Engineer: The target is an EH domain-containing protein, with this sequence: PLCVILFVFVQLSNGNAAYEHYYRQLDPANTGKISAGDAAQFLKKSGLSDSTLGKIWDLADSDRKGYLDKRGFFIALRLVASAQGGNDISRNSLNKNVPAPKFVSVKL

The starting binder is this nanobody: QLQLVESGGGLVQAGGSMRLSCAASGTIGNFVVGWHRQAPGKQRELVAKISGHITDYDDSVKGRFTISRDNTKNTVYLQMNSLKVEDTAVYYCAAQSIFNLGREYWGQGTQVTVSS

Predicted starting complex, target first:
């Protein structure tokens, strides 16, 4: 139901509006899908290494669809923020409270 | 850093089937992985590629070849059915991270020979 869906996004974002703002920049037509190319280009602006971004992608696109839906994108953002805070990337990284991730030259 | 090892090639009669495997030394979930082939005297050509669950094939193999992946084994497969003498080639696995499309990793190749 809708309430469960909204609750998941609030939990992933810790209520931080930046997550929704980044999502709308990458999926302005609200198709529900962000291509691998668009997602990769955006996530590289985190300043994280390709290896770290690969680990983040593998957890965010766990169903191996080849693109990110909104939930996957929020997971990616949370993992980016965790990595920017110095944490290793793992499934347990999703359980930590983290600030919004930072991206070079991306305005909120 | 990423190493790819092909296996499964050999001799097969025309009309037969064969499955090639490409084993990766690490996780490949964020990689575009492709099978290429090079027949004697010809240029190397892309046969099939897979990214996530999205696949693409050269017209010459559509309907006969199927590319698939098993991320728990870090392995990509090429199932080749209805083989023709024209499919005779060295088959190579290649991979590129979606985060660095300028860097390709290649296997050493496996020979597939289709006899009439």
């Amino acid at each position: 139901p809708l309430c469960v869906i909204l609750f998941v996004f609030v939990q992933l974002s810790n209520g931080n509006a930046a997550y929704e703002h980044y999502y709308r920049q990458l999926d302005p037509a609200n198709t529900g899908k962000i291509s691998a190319g668009d997602a990769a280009q955006f996530l590289k602006k985190s300043g994280l290494s390709d290896s770290t971004l690969g680990k983040i992608w593998d957890l965010a696109d766990s169903d191996r669809k080849g693109y990110l839906d909104k939930r996957g994108f929020f997971i990616a953002l949370r993992l980016v923020a965790s990595a920017q805070g110095g944490n290793d990337i793992s499934r347990n990284s999703l359980n930590k409270n983290v600030p919004a991730p930072k991206f070079v030259s991306v305005k909120l | 850093q990423l190493q790819l090892v092909e296996s499964g090639g050999g001799l097969v009669q025309a009309g037969g089937s064969m499955r090639l495997s490409c084993a990766a030394s690490g996780t490949i979930g964020n990689f575009v992985v492709g099978w290429h082939r090079q027949a004697p005297g010809k240029q190397r050509e892309l046969v099939a590629k897979i990214s996530g669950h999205i696949t693409d094939y050269d017209d010459s193999v559509k309907g006969r070849f199927t590319i698939s992946r098993d991320n728990t084994k870090n392995t990509v497969y090429l199932q080749m059915n209805s083989l023709k003498v024209e499919d005779t080639a060295v088959y190579y696995c290649a991979a590129q991270s979606i985060f660095n499309l300028g860097r390709e990793y290649w296997g050493q190749g496996t020979q597939v020979t289709v006899s009439s």

Analyst: Every structure and binding effect here is a model's prediction, presumably a reasonable guess, and none is measured.

Engineer: Numbering sequentially along each chain, what does phenylalanine 99 to isoleucine do in the binder's CDR3?

Analyst: Computed binding goes down. Phe99 lies against the target's Ala40, Leu43, Asp50, Leu53, Gly54 and Trp57, while its backbone hydrogen-bonds to target Lys44. Isoleucine leaves the binder without a reliable placement. It is hydrophobic too, but probably cannot fill this helical pocket as a flat ring does.

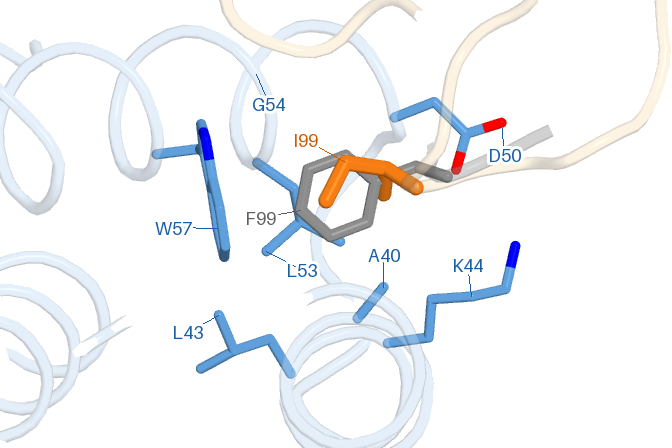
Phenylalanine 99 to isoleucine near target Leu43 and Trp57, with the old side chain gray, the new one orange and target residues blue. Each close-up shows one of several predicted models, with close polar atoms joined by dashes; the text counts only contacts that most of the models share.

Engineer: What about its neighbor, asparagine 100 to tyrosine?

Analyst: That lowers computed binding. Asn100 only grazes target Asp50, yet with tyrosine the pose is uncertain. So light a contact does not explain the loss.

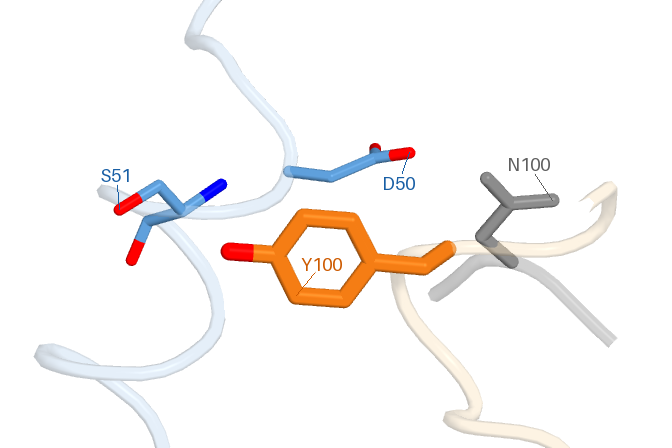
Asparagine 100 to tyrosine, with target Asp50 and Ser51.

Engineer: And phenylalanine 99 to asparagine?

Analyst: Computed binding falls. A small polar amide replaces the ring that meets target Leu43, Leu53 and Trp57, and no dependable pose emerges. It likely suits those nonpolar surfaces poorly.

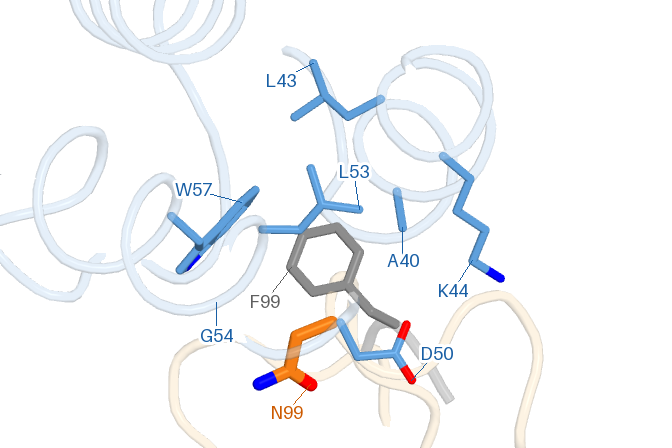
Phenylalanine 99 to asparagine, with target Leu43, Leu53 and Trp57.

Engineer: How does phenylalanine 99 to histidine fare?

Analyst: Computed binding drops, and the binder has no clear seat in the pocket. Histidine is aromatic but smaller and more polar, which suggests that a ring alone is not enough.

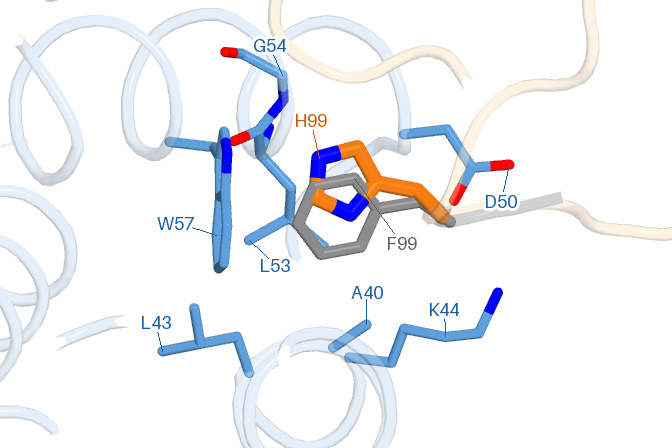
Phenylalanine 99 to histidine, with target Ala40, Leu53 and Trp57.

Engineer: What about phenylalanine 99 to arginine?

Analyst: Computed binding goes down, with no trustworthy pose. Burying a charge among the target leucines that surround the ring would probably be costly.

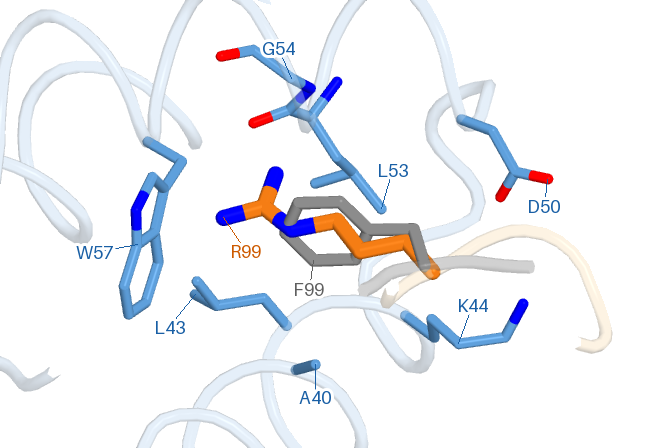
Phenylalanine 99 to arginine, with target Leu43, Lys44 and Leu53.

Engineer: In CDR2, what does histidine 53 to arginine do?

Analyst: Computed binding goes up, and this variant becomes the baseline. Like histidine, arginine hydrogen-bonds to the backbone of target Asp63 and pairs backbone to backbone with target Arg64. Histidine's packing against Arg64 disappears, so the contacts do not account for the gain.

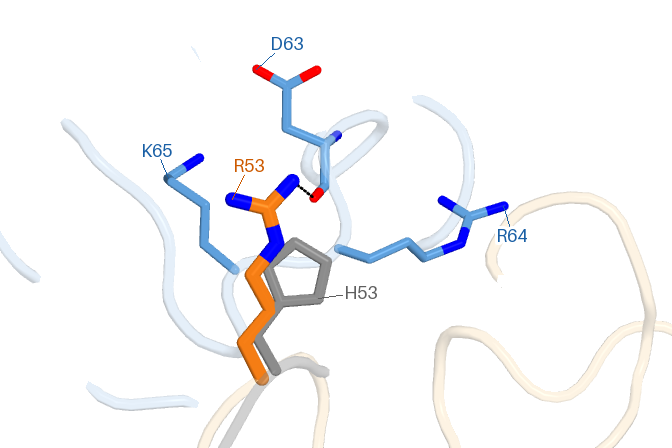
Histidine 53 to arginine, with target Asp63, Arg64 and Lys65.

Engineer: With Arg53 in the binder, how does phenylalanine 99 to arginine fare?

Analyst: Computed binding falls sharply. The ring's fit against target Leu53 and Trp57 again gives way to an uncertain pose, consistent with a pocket that disfavors charge.

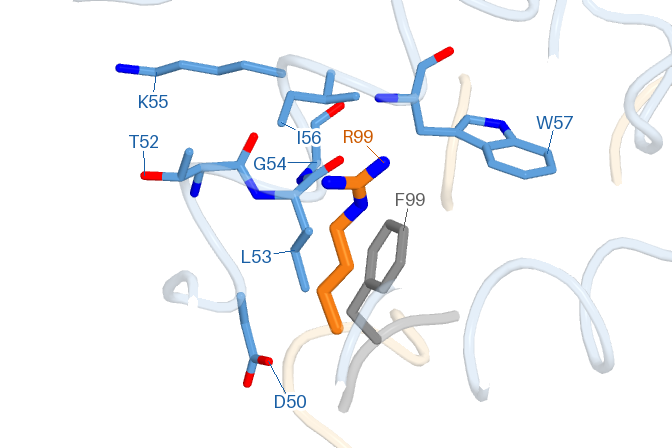
Phenylalanine 99 to arginine, with target Asp50, Leu53 and Trp57.

Engineer: And asparagine 100 to leucine?

Analyst: This variant's computed binding is far lower. In this baseline Asn100 hydrogen-bonds to target Asp50. Leucine's side chain is similar in size but cannot make that bond, which may be why the binder finds no settled position.

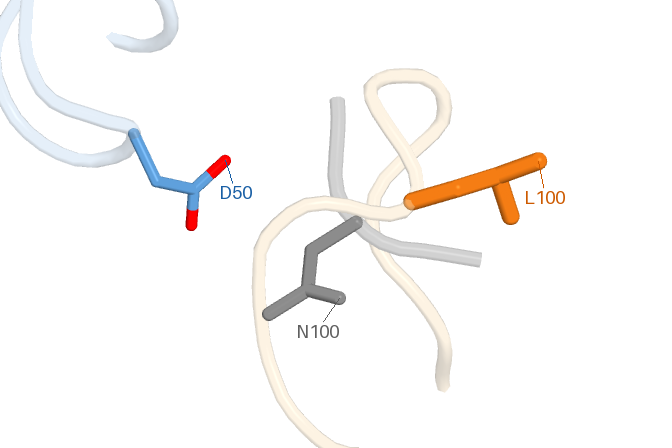
Asparagine 100 to leucine, with target Asp50.

Engineer: What happens with arginine 53 to phenylalanine?

Analyst: Computed binding goes down steeply. Arg53 bonds to the backbone of target Asp63 and Arg64, whereas the variant cannot be placed reliably. A bulky nonpolar ring may be a poor match for this polar loop.

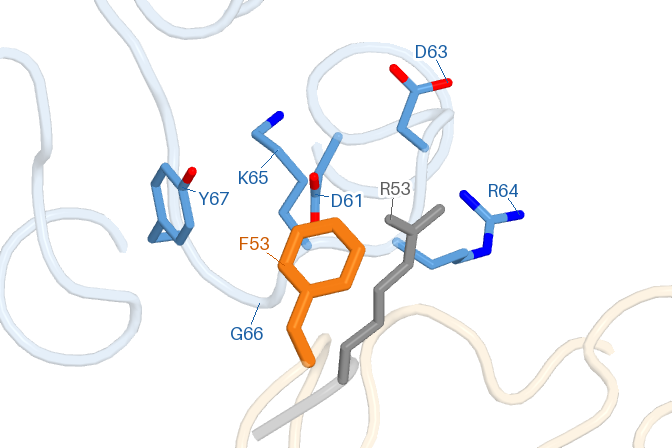
Arginine 53 to phenylalanine, with target Asp63, Arg64 and Lys65.

Engineer: Also in CDR2, what about serine 51 to leucine?

Analyst: Computed binding rises, so Leu51 joins Arg53 in the baseline. Serine brushes target Lys65 and Gly66, and leucine keeps those light contacts while just reaching target Ala36. The added nonpolar surface may help, though such faint contacts make that tentative.

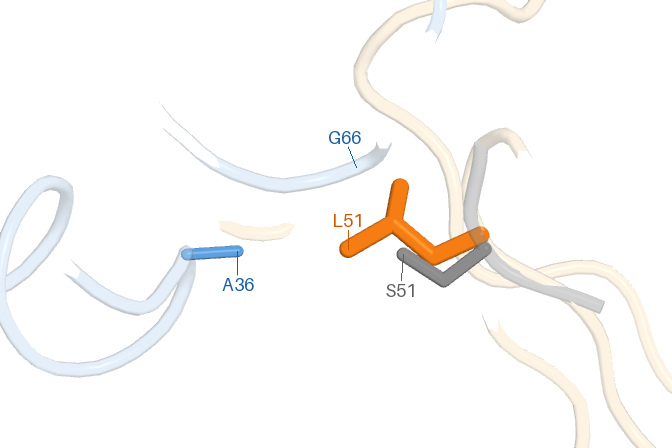
Serine 51 to leucine, with target Ala36 and Gly66.

Engineer: What does isoleucine 98 to arginine do in CDR3?

Analyst: It sends computed binding far down. Ile98 rests on target Ala36, Ala40 and Trp57, and arginine yields no convincing pose. That hydrophobic patch seems to offer a charged group little compensation for leaving water.

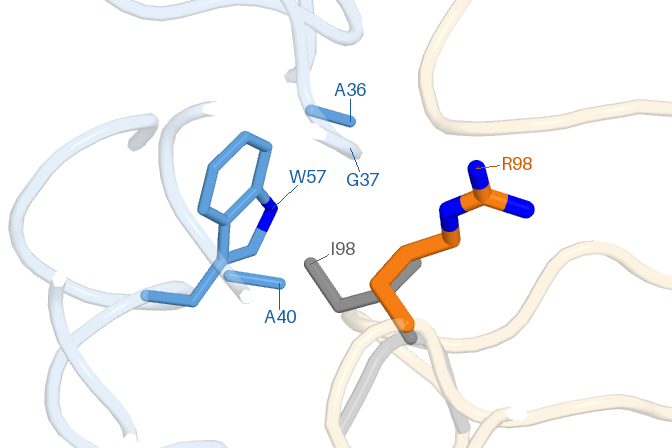
Isoleucine 98 to arginine, with target Ala36, Ala40 and Trp57.

Engineer: And glycine 52 to lysine, in CDR2?

Analyst: Computed binding drops a long way. Gly52 skims target Arg64, Lys65 and Gly66, but the variant docks differently, with Lys52 against target Gln11. The original site may lack room for a long side chain.

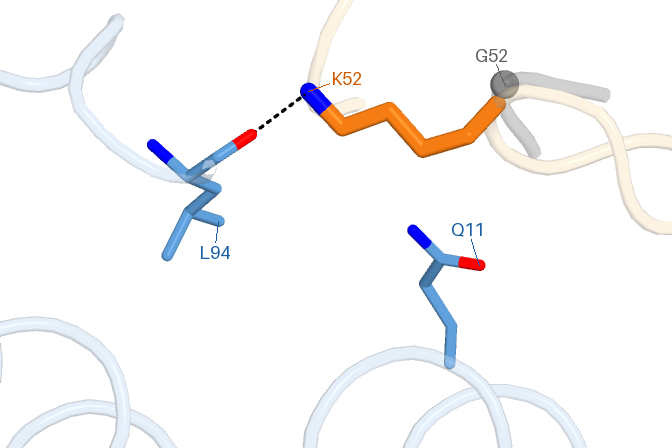
Glycine 52 to lysine, with target Gln11 and Leu94.

Engineer: What about the opposite charge, glycine 52 to glutamate?

Analyst: Here too, computed binding goes far down. Although target Arg64 and Lys65 are positive, glycine's close approach is replaced by an unreliable pose. Since both charges fare badly, space or backbone shape is the likelier constraint.

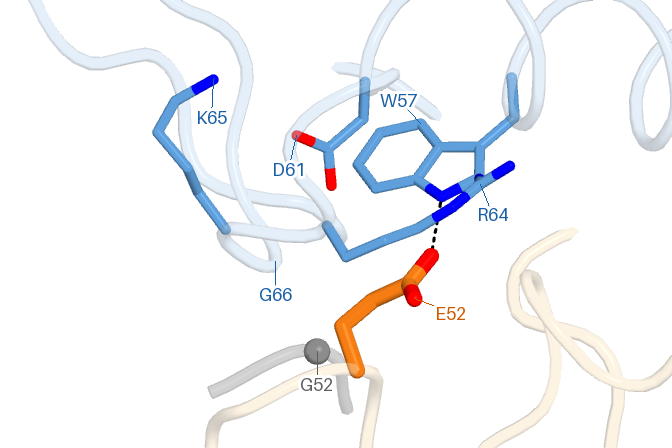
Glycine 52 to glutamate, with target Arg64, Lys65 and Gly66.

Engineer: How does arginine 53 to glycine fare?

Analyst: Computed binding goes up, and the baseline now carries Leu51 and Gly53. The bond to target Asp63 is lost, but backbone pairing with target Arg64 remains and extends to Lys65. Glycine's flexibility plausibly lets the two backbones align better.

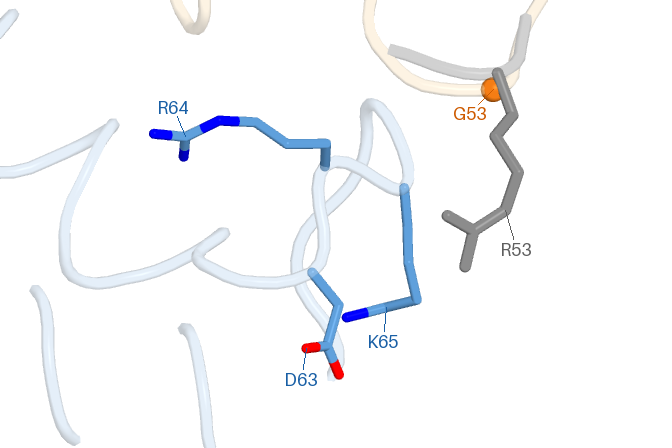
Arginine 53 to glycine, with target Asp63, Arg64 and Lys65.

Engineer: What about asparagine 100 to lysine?

Analyst: Computed binding declines. In this baseline asparagine only brushes target Asp50, and lysine does the same, forming no salt bridge despite the opposite charges. The contacts leave the decline unexplained.

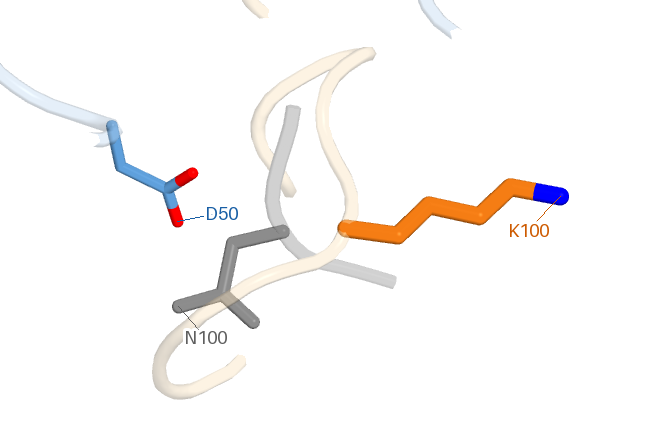
Asparagine 100 to lysine, with target Asp50.

Engineer: Further along CDR3, what does arginine 103 to proline do?

Analyst: The mutation greatly lowers computed binding. Neither residue keeps a steady contact with the target, so the effect is presumably indirect. Proline restricts the backbone and may distort the loop that presents binder Ile98 and Phe99.

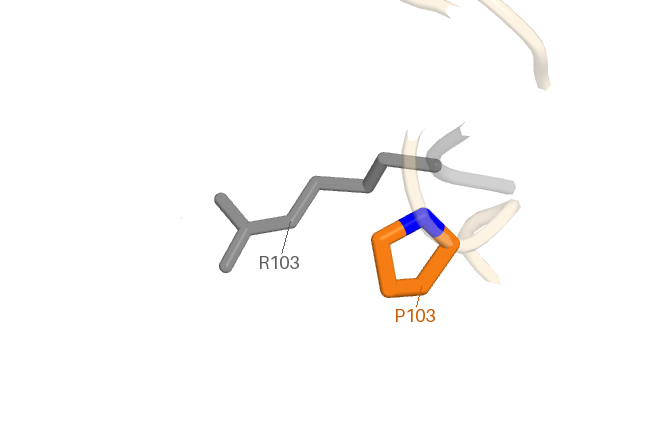
Arginine 103 to proline, with no target residue close enough to draw.

Engineer: And phenylalanine 99 to asparagine on this baseline?

Analyst: Computed binding goes down heavily. The ring's pocket contacts vanish and the binder adopts another pose, with the Asn99 backbone hydrogen-bonding to target Arg71. The CDR2 mutations apparently cannot make up for the missing ring.

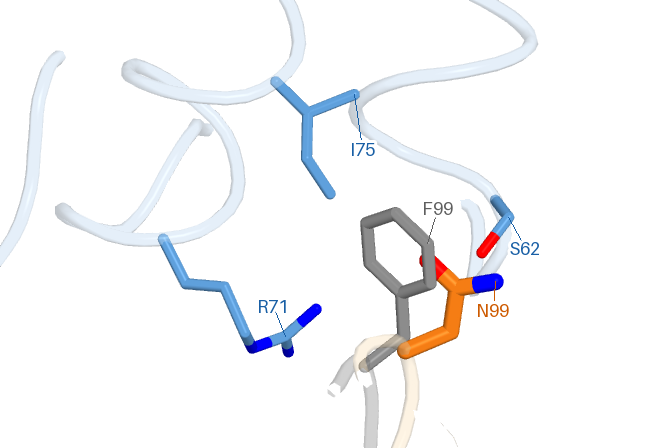
Phenylalanine 99 to asparagine, with target Ser62, Arg71 and Ile75.

Engineer: Which variant is best overall?

Analyst: The one that differs from the start by serine 51 to leucine and histidine 53 to glycine, with far higher computed binding and a confidently predicted interface: QLQLVESGGGLVQAGGSMRLSCAASGTIGNFVVGWHRQAPGKQRELVAKILGGITDYDDSVKGRFTISRDNTKNTVYLQMNSLKVEDTAVYYCAAQSIFNLGREYWGQGTQVTVSS

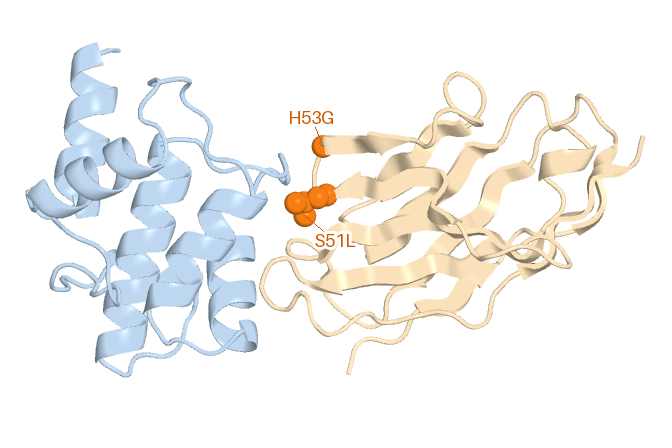
The whole final complex, with the target pale blue, the binder pale orange and side chains that differ from the start as orange spheres.

Engineer: What does this target want from a binder?

Analyst: The predictions favor hydrophobic CDR3 residues against its helices: Phe99 in the pocket lined by target Leu43, Leu53 and Trp57, and Ile98 over target Ala36, Ala40 and Trp57. In CDR1, Thr27 and the Asn30 backbone hydrogen-bond to target Asp58, and the Gly29 backbone to target Trp57, though no variant tests them. Against the target loop from Arg64 to Gly66, the predictions favor a close backbone approach by binder Gly52 and Gly53, with Leu51 alongside.

On the binder, they disfavor smaller, polar or charged replacements for Phe99, arginine at 98, long charged side chains at 52, phenylalanine at 53 and proline at 103. They also prefer asparagine at 100 to tyrosine, leucine or lysine, so even a residue with little contact can be worth keeping.